Designing a nanobody against ThiS

The target is the bacterial sulfur carrier protein ThiS: MTTRLDSPLPQSPALDGEREIRLNGAPHRIPPSVGTLLQLVESVGCDPRAVAVEVNGAIVRRANLALTAVGAGDSVEIVRFVQGG

The starting nanobody, numbered sequentially along its chain, is: EVQLVESGGGLVQPGGSLRLSCAASGFTFSNYYDAWFRQAPGKEREGVSGINSYDGSTYYADSVKGRFTISSDNAKNTVYLQMNSLRPEDTAVYYCARFELEDVDGELVPDSLYWGKGTLVTVSS

Backbone model:
Amino acid sequence: MTTRLDSPLPQSPALDGEREIRLNGAPHRIPPSVGTLLQLVESVGCDPRAVAVEVNGAIVRRANLALTAVGAGDSVEIVRFVQGG
Amino acid sequence: EVQLVESGGGLVQPGGSLRLSCAASGFTFSNYYDAWFRQAPGKEREGVSGINSYDGSTYYADSVKGRFTISSDNAKNTVYLQMNSLRPEDTAVYYCARFELEDVDGELVPDSLYWGKGTLVTVSS
């Protein structure tokens, strides 16, 4: 197996308690303080009232964001609900 | 079962026009926001335009303002995207999406999201 040194982001060892996910198609590291999808949404500066969230291809309803754990290797899509004005 | 079906994509020369349609069926929410997204090869999916079912307010990405118009026909449960003055940069698969909204203390907020299969628009000479 050959690893390219010029990959888009170098993969360093996870910091203590840190996990890696795919967020909107890119690698994203999350600290141990981010355990739920709600916390993830807030941690990236998004308003939870203005987004829809998919995990591994499945929609997670708004009421379930605080109840859904985010784990290493998850593929998360945060889709902004964009309004005029 | 809920379904969104896009149509109207195709090949058009720069400066031309196309009209996309998105027919919705099986949905039960009374408050929703319909939007068009697009994804060009090798790029991230991006929001293009949206329309609120309740008050008809609209949104347009800066790259399409003045050229694209979103509208709806609630009797047919169909949303449209009229695309004028098309450019090669508009080439993408266009997706219809519906955000289902719930009322939380007088504010409508997204609860869930559904996607259509997409329709290809190619703008090329």

All structures and outcomes here are computed rather than measured, with each effect drawn from a comparison of predicted interfaces.

What does L113F, in the binder's CDR3 loop, do to the starting design? It is predicted to destabilize the complex. The leucine rests against target A52 and V79, both in strands, whereas the variant cannot be placed reliably. A rigid aromatic ring may fit this small hydrophobic patch poorly.

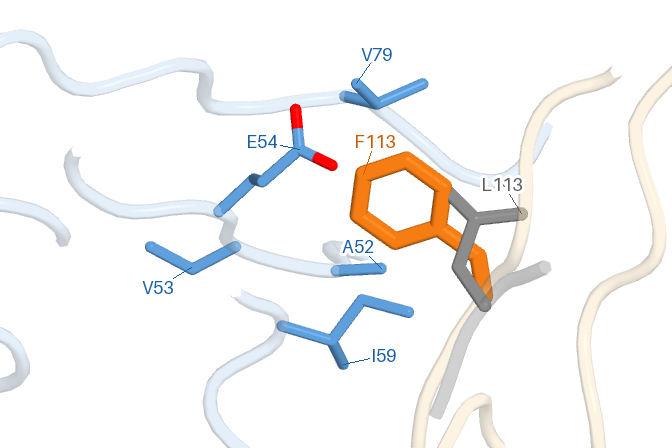
L113F near target A52, E54 and V79, with the old side chain gray, the new one orange and target residues blue. The close-ups each come from a single predicted structure, whose polar contacts are dashed; only those that persist from model to model count as bonds in the text.

How does the CDR3 pair P110D+L113F fare? It underperforms badly in silico, more so than L113F alone, and its position on the target is uncertain. Binder P110 normally lies against target A50, V51 and F81. The extra loss suggests that a charged aspartate suits this nonpolar surface poorly, or that the loop needs proline's stiffness.

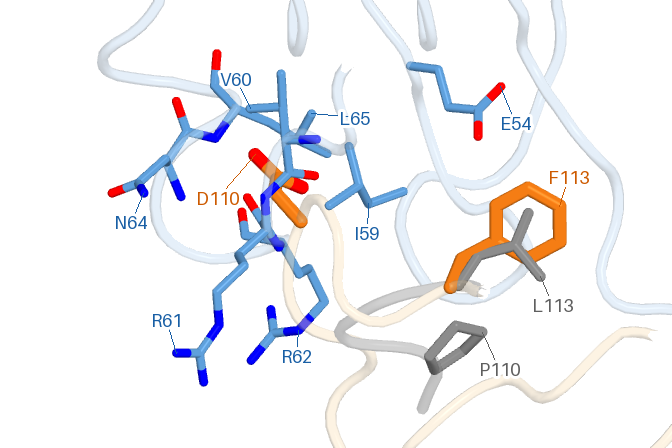
P110D+L113F laid onto the earlier pose, near target I59, R61 and R62.

What about V109L+L113I, also in CDR3? The score is essentially unchanged, and the starting design remains the running best. Binder residue 109 keeps its contact with target R49 but leaves R62. The isoleucine holds target A52 and V79 and adds E54, while binder Y114 settles against target I59. These gains and losses may cancel.

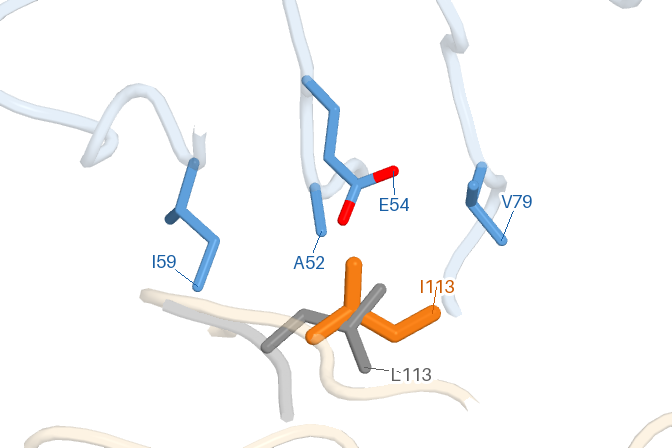
L113I beside target A52, E54, I59 and V79.

Does it matter if D111N removes a charge from CDR3? The replacement is computed to be about neutral and is not kept. The aspartate forms a salt bridge with target R61 and a backbone-to-backbone hydrogen bond with R62. Asparagine loses the bridge but keeps that bond and adds another to the R62 backbone. Binder E100 now pairs with R61, which may compensate, while binder F99 slips off target R80.

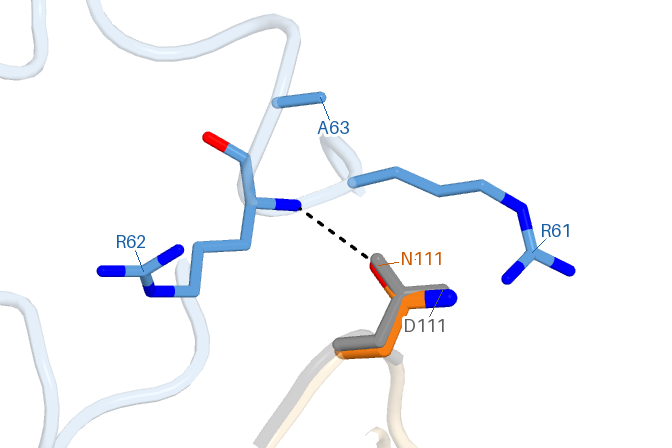
D111N beside target R61, R62 and A63.

What happens with F99W+P110K in CDR3? The pair is strongly unfavorable in the computation, and no dependable binding mode emerges. Binder F99 originally nestles among target A52, V79, R80 and F81, and P110 shares F81 with it. Tryptophan could crowd that site, and lysine brings positive charge to an arginine-rich face, but their effects cannot be separated.

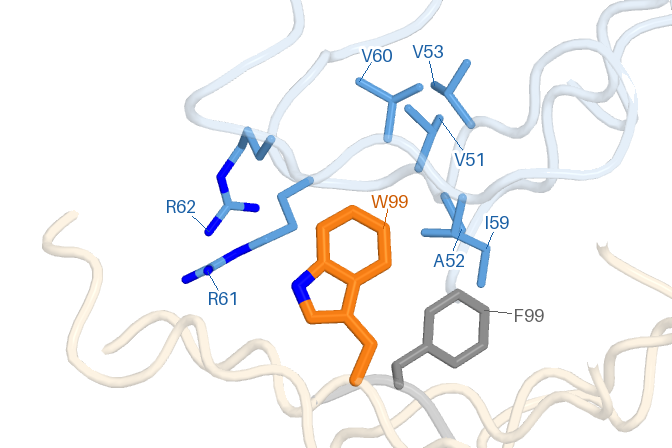
F99W near target V51, A52 and I59.

The next round puts V104S+E107R into CDR3, so how does that compare? It is inferior by the score. Binder V104 only grazes target R62, whereas E107 forms a salt bridge with target R49. Reversing that charge could turn attraction into repulsion, although the serine may contribute and the variant's placement is too uncertain to tell.

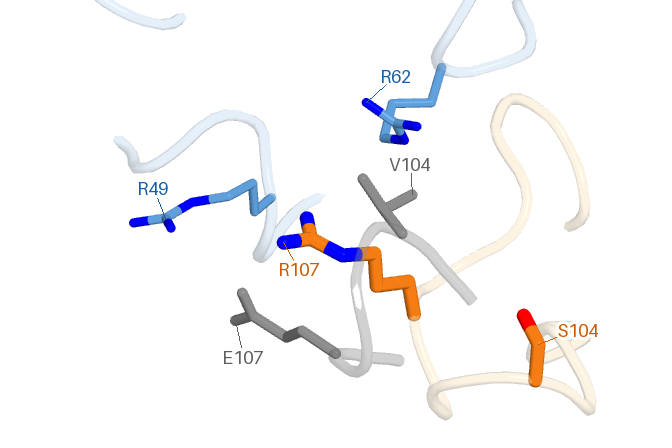
V104S+E107R laid onto the earlier pose, near target R49 and R62.

Is D111E an improvement on the running best? It underperforms in silico, with no reliable docking. Glutamate keeps the charge that pairs with target R61 but carries it one carbon farther out. Since asparagine is tolerated here, the short reach of the side chain seems to matter more than its charge.

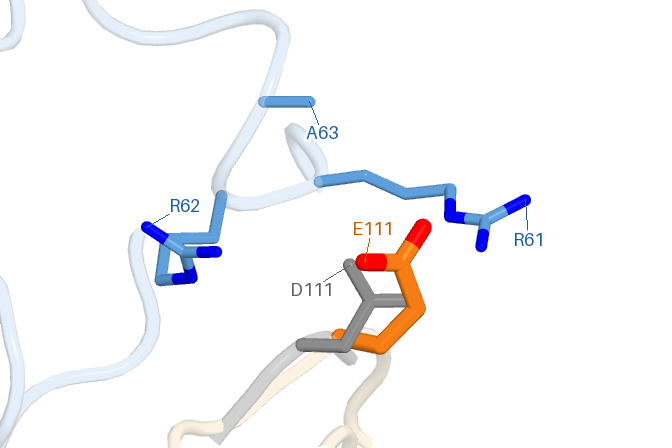
D111E laid onto the earlier pose, near target R61, R62 and A63.

What comes of placing tyrosines in CDR3 with F99Y+D111Y? This is predicted to destabilize the complex greatly, leaving the binder without a well-defined position. One replacement adds a hydroxyl to the ring seated by target A52 and V79. The other puts a bulky ring in place of the acid that meets target R61. Either could be at fault.

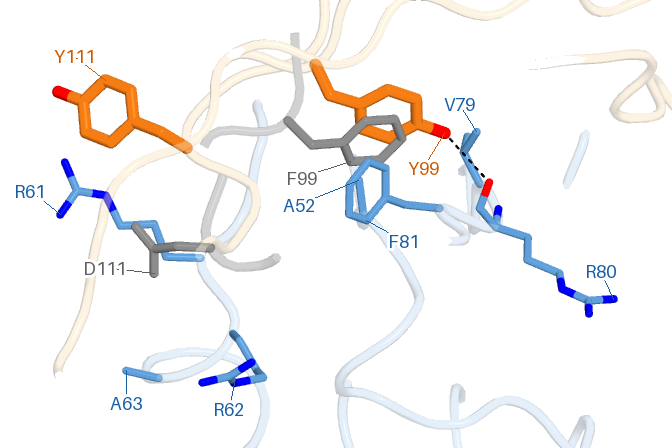
F99Y+D111Y near target A52, R61, R62, V79 and F81.

And if the combination is F99Y+S112N? It is computed to be unfavorable, though less so than the previous pair. Binder S112, also in CDR3, only brushes target I59, and the variant gives no trustworthy contacts. The shared tyrosine is a suspect, since burying a hydroxyl can be costly, but it is never tested alone.

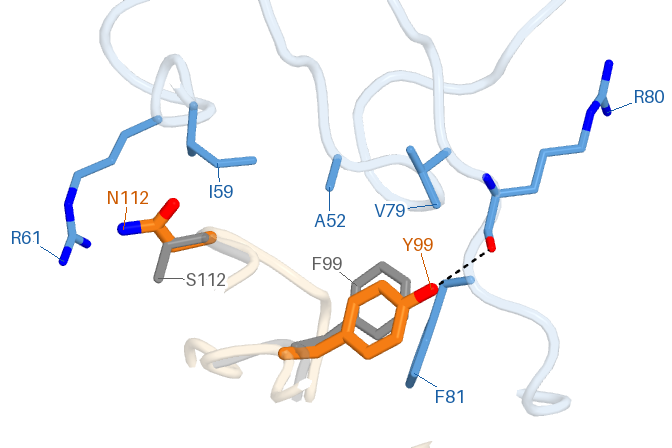
F99Y+S112N near target A52, I59, R61 and F81.

How does the design respond to F99A+D111A? It is far inferior by the score, and its placement becomes doubtful. Alanines remove both the ring that lies on target V79 and F81 and the carboxylate that pairs with R61. The design probably cannot spare hydrophobic packing and polar anchoring together.

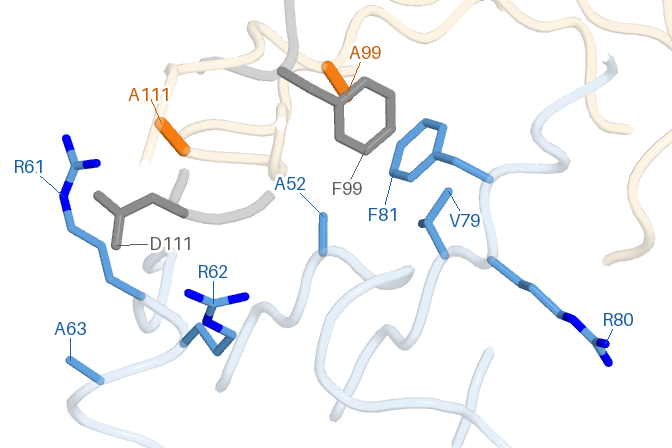
F99A+D111A near target A52, R61, V79 and F81.

What do larger side chains do at those positions, in F99R+D111W? They underperform by a wide margin in silico, with no clear binding mode. Arginine brings charge to the largely nonpolar site around target A52 and V79, and tryptophan cannot form a salt bridge with target R61. Both are plausible mismatches.

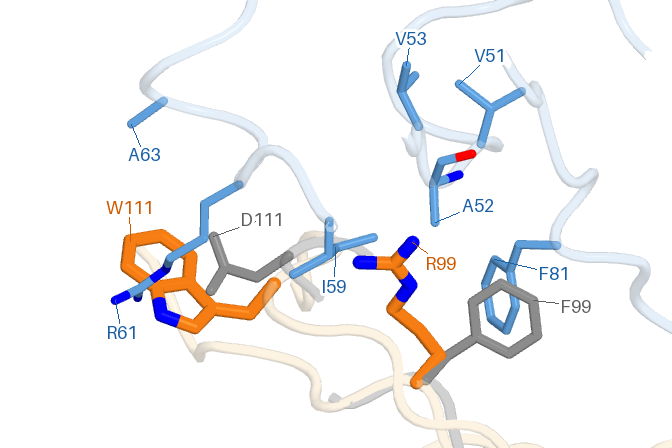
F99R+D111W laid onto the earlier pose, near target A52, R61 and F81.

What follows from N52T+L113I, which spans CDR2 and CDR3? It is predicted to stabilize the complex, and both replacements enter the running best. Binder residue 52 has no lasting target contact before or after. I113 again adds target E54 to A52 and V79, and binder Y114 again meets target I59. Binder E100 also gains a salt bridge with target R61, and D111 an extra hydrogen bond to the target's R62 backbone. Isoleucine's branched shape may help seat the loop, but its earlier pairing was neutral, so neither replacement can take sole credit.

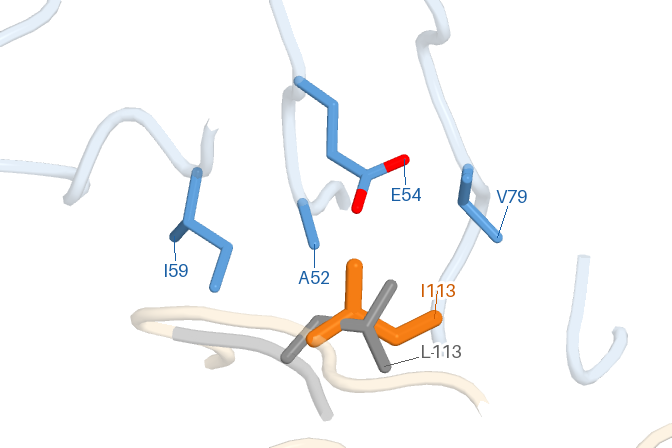
L113I among target A52, E54, I59 and V79.

On this new background, what does S112V do? It performs about equally in silico and is set aside. In the running best, the serine hydrogen-bonds to target R61. Valine instead presses against target I59 and R61, while binder Y114 loses its own hydrogen bond to R61. The added packing seems only to offset the lost polar contacts.

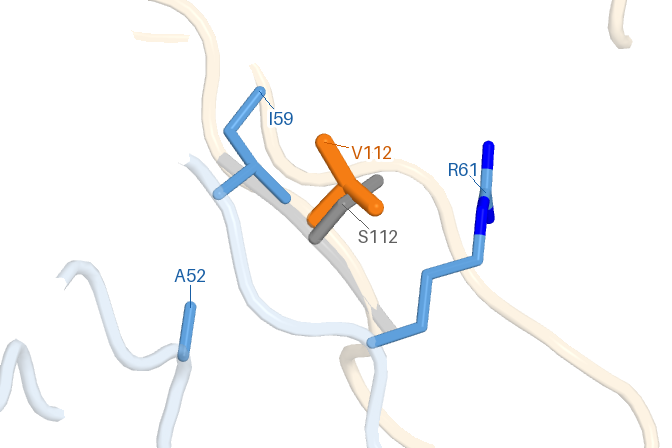
S112V beside target A52, I59 and R61.

How does F99M compare with the running best? It is inferior by the score. Methionine still touches target V79 and F81 but loses A52 and R80. Binder P110 picks up target A52, while D111 gives up its extra hydrogen bond to target R62. A flexible chain, even a hydrophobic one, apparently fills this site less well than a flat ring.

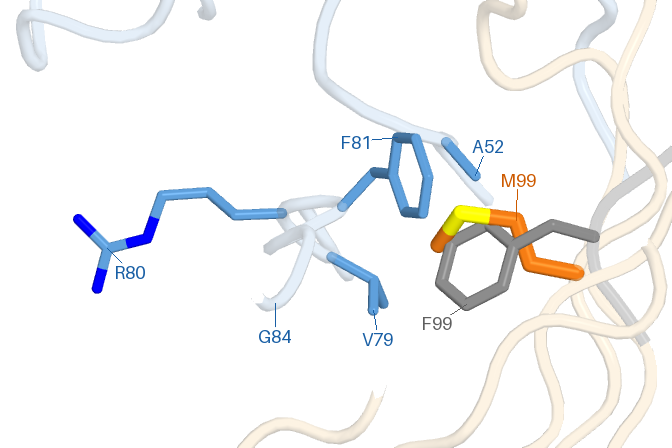
F99M among target A52, V79, R80 and F81.

What about F99N at the same position? It is computed to be highly unfavorable, and the binder can no longer be located with confidence. Asparagine is smaller and polar, with little to offer target A52, V79 and F81. Set beside the milder loss with methionine, this suggests that the site needs hydrophobic bulk.

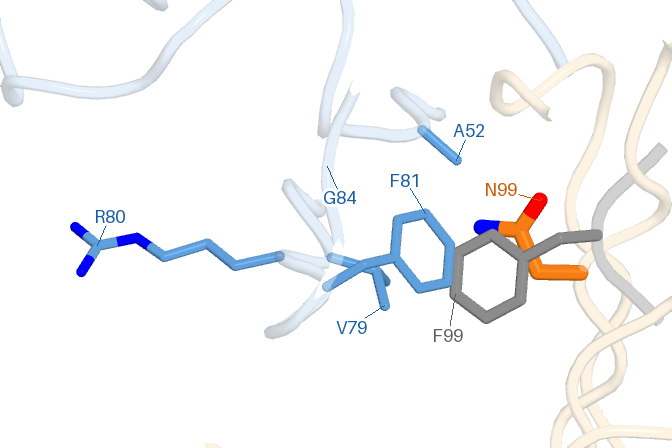
F99N near target A52, V79, R80 and F81.

Where does F99M+D111A land? It is predicted to destabilize the complex severely, more than F99M alone. The binder shifts, and methionine now touches target A52 and F81. A111 merely skims target I59 and R61, without aspartate's salt bridge or hydrogen bonds. Binder E100 loses target R61, and binder E107 and V109 leave target R49. On this background, the aspartate appears to hold a wider network in place.

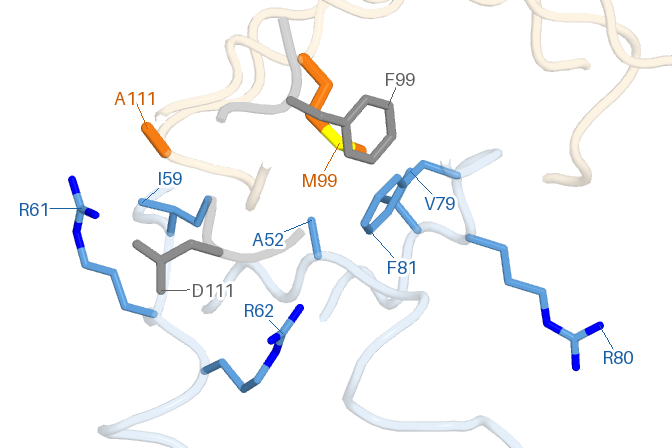
F99M+D111A near target A52, R61, R62 and F81.

What is the effect of more aromatic rings in CDR3, through L101F+P110F? The pair underperforms in silico, and the binder moves. Residue 101 loses its hold on target F81, while residue 110 keeps F81 but abandons R49, A50 and V51. Binder E107 switches from target R49 to R62, V109 moves from R49 to R61, and E100 loses R61. Binder Y59 gains target G84, but overall the rings seem too large for the original fit.

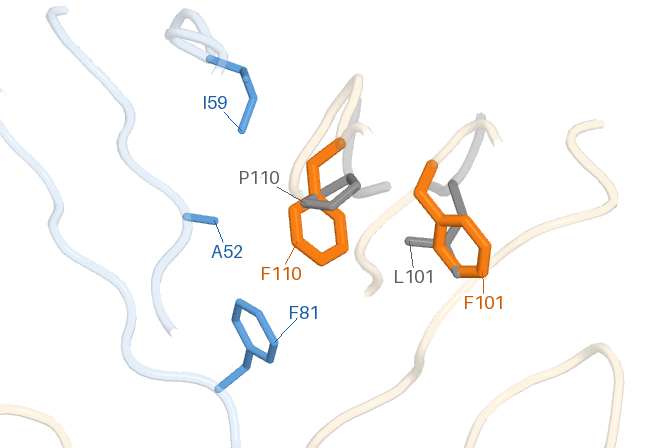
L101F+P110F near target A52, I59 and F81, with the old binder laid onto the new pose.

In CDR1, what does removing a hydroxyl with Y33F do? It is computed to be unfavorable. The tyrosine lies against target F81, and phenylalanine touches both F81 and V82, so these contacts do not explain the loss. In the starting design, Y33 hydrogen-bonds to the target's V82 backbone, which hints at a role for the hydroxyl, although that bond is not evident in the running best.

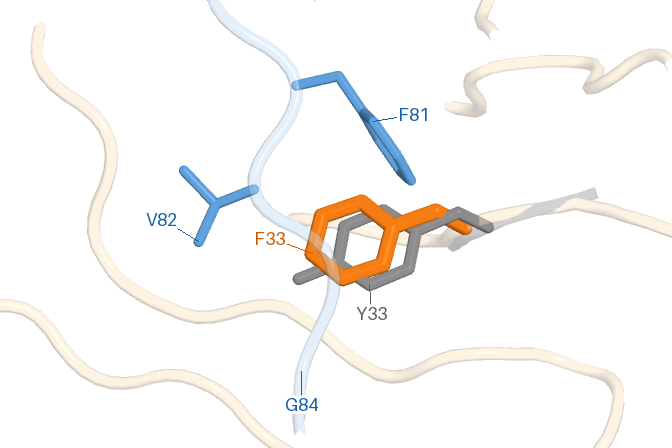
Y33F beside target F81, V82 and G84.

Back in CDR3, how does S112A fare? It is far superior by the score and becomes the running best. Alanine trades serine's hydrogen bond with target R61 for contact with I59, and binder Y59 in CDR2 gains target G84. Unlike valine, it leaves the bond between binder Y114 and target R61 intact. A small nonpolar group may fit without disturbing its neighbors, though the contacts only partly explain so large a gain.

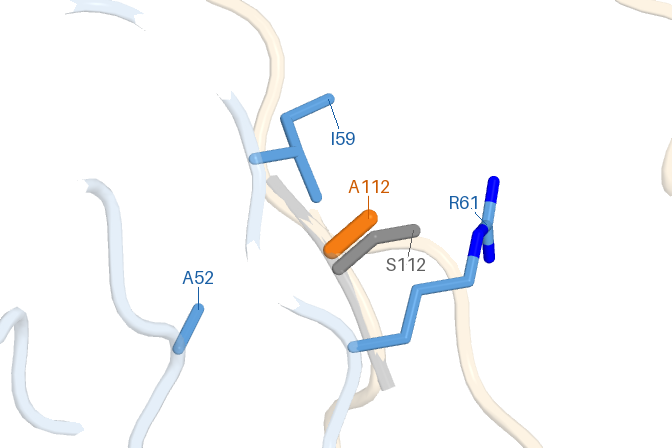
S112A beside target A52, I59 and R61.

The best design overall carries N52T+S112A+L113I and greatly outperforms the start in silico, with a confidently modelled interface. Its sequence is: EVQLVESGGGLVQPGGSLRLSCAASGFTFSNYYDAWFRQAPGKEREGVSGITSYDGSTYYADSVKGRFTISSDNAKNTVYLQMNSLRPEDTAVYYCARFELEDVDGELVPDAIYWGKGTLVTVSS

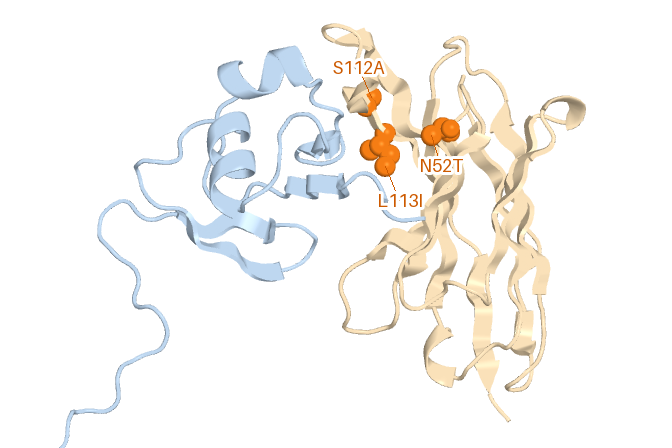
The final complex, with the target pale blue, the binder pale orange and side chains that differ from the start as orange spheres.

What, then, does ThiS want from a binder? The predictions favor close hydrophobic cover of target A50, V51, A52, V79 and F81, chiefly from CDR3. Phenylalanine is preferred at binder position 99, supported by P110, L101 and a branched aliphatic residue at 113, with framework F37 and W115 also meeting target V79. Alanine is the favored choice at binder 112, where it joins Y114 against target I59. Binder tyrosines 33 and 59 cover the target's tail from F81 to G84, with Y33 hydrogen-bonding to the V82 backbone.

Beside this patch, the predictions favor acidic partners for the target's arginines: binder E107 for R49, E100 and D111 for R61, and E102 for R62. Position 111 appears to need a short polar side chain, either aspartate or asparagine. The predictions argue against lengthening that residue, shrinking F99 or making it polar, putting phenylalanine at 113, or removing the hydroxyl of Y33. Less certainly, since these replacements come only in pairs, they also discourage charge at 110, added bulk at 101 and 110, and positive residues facing the target's arginines.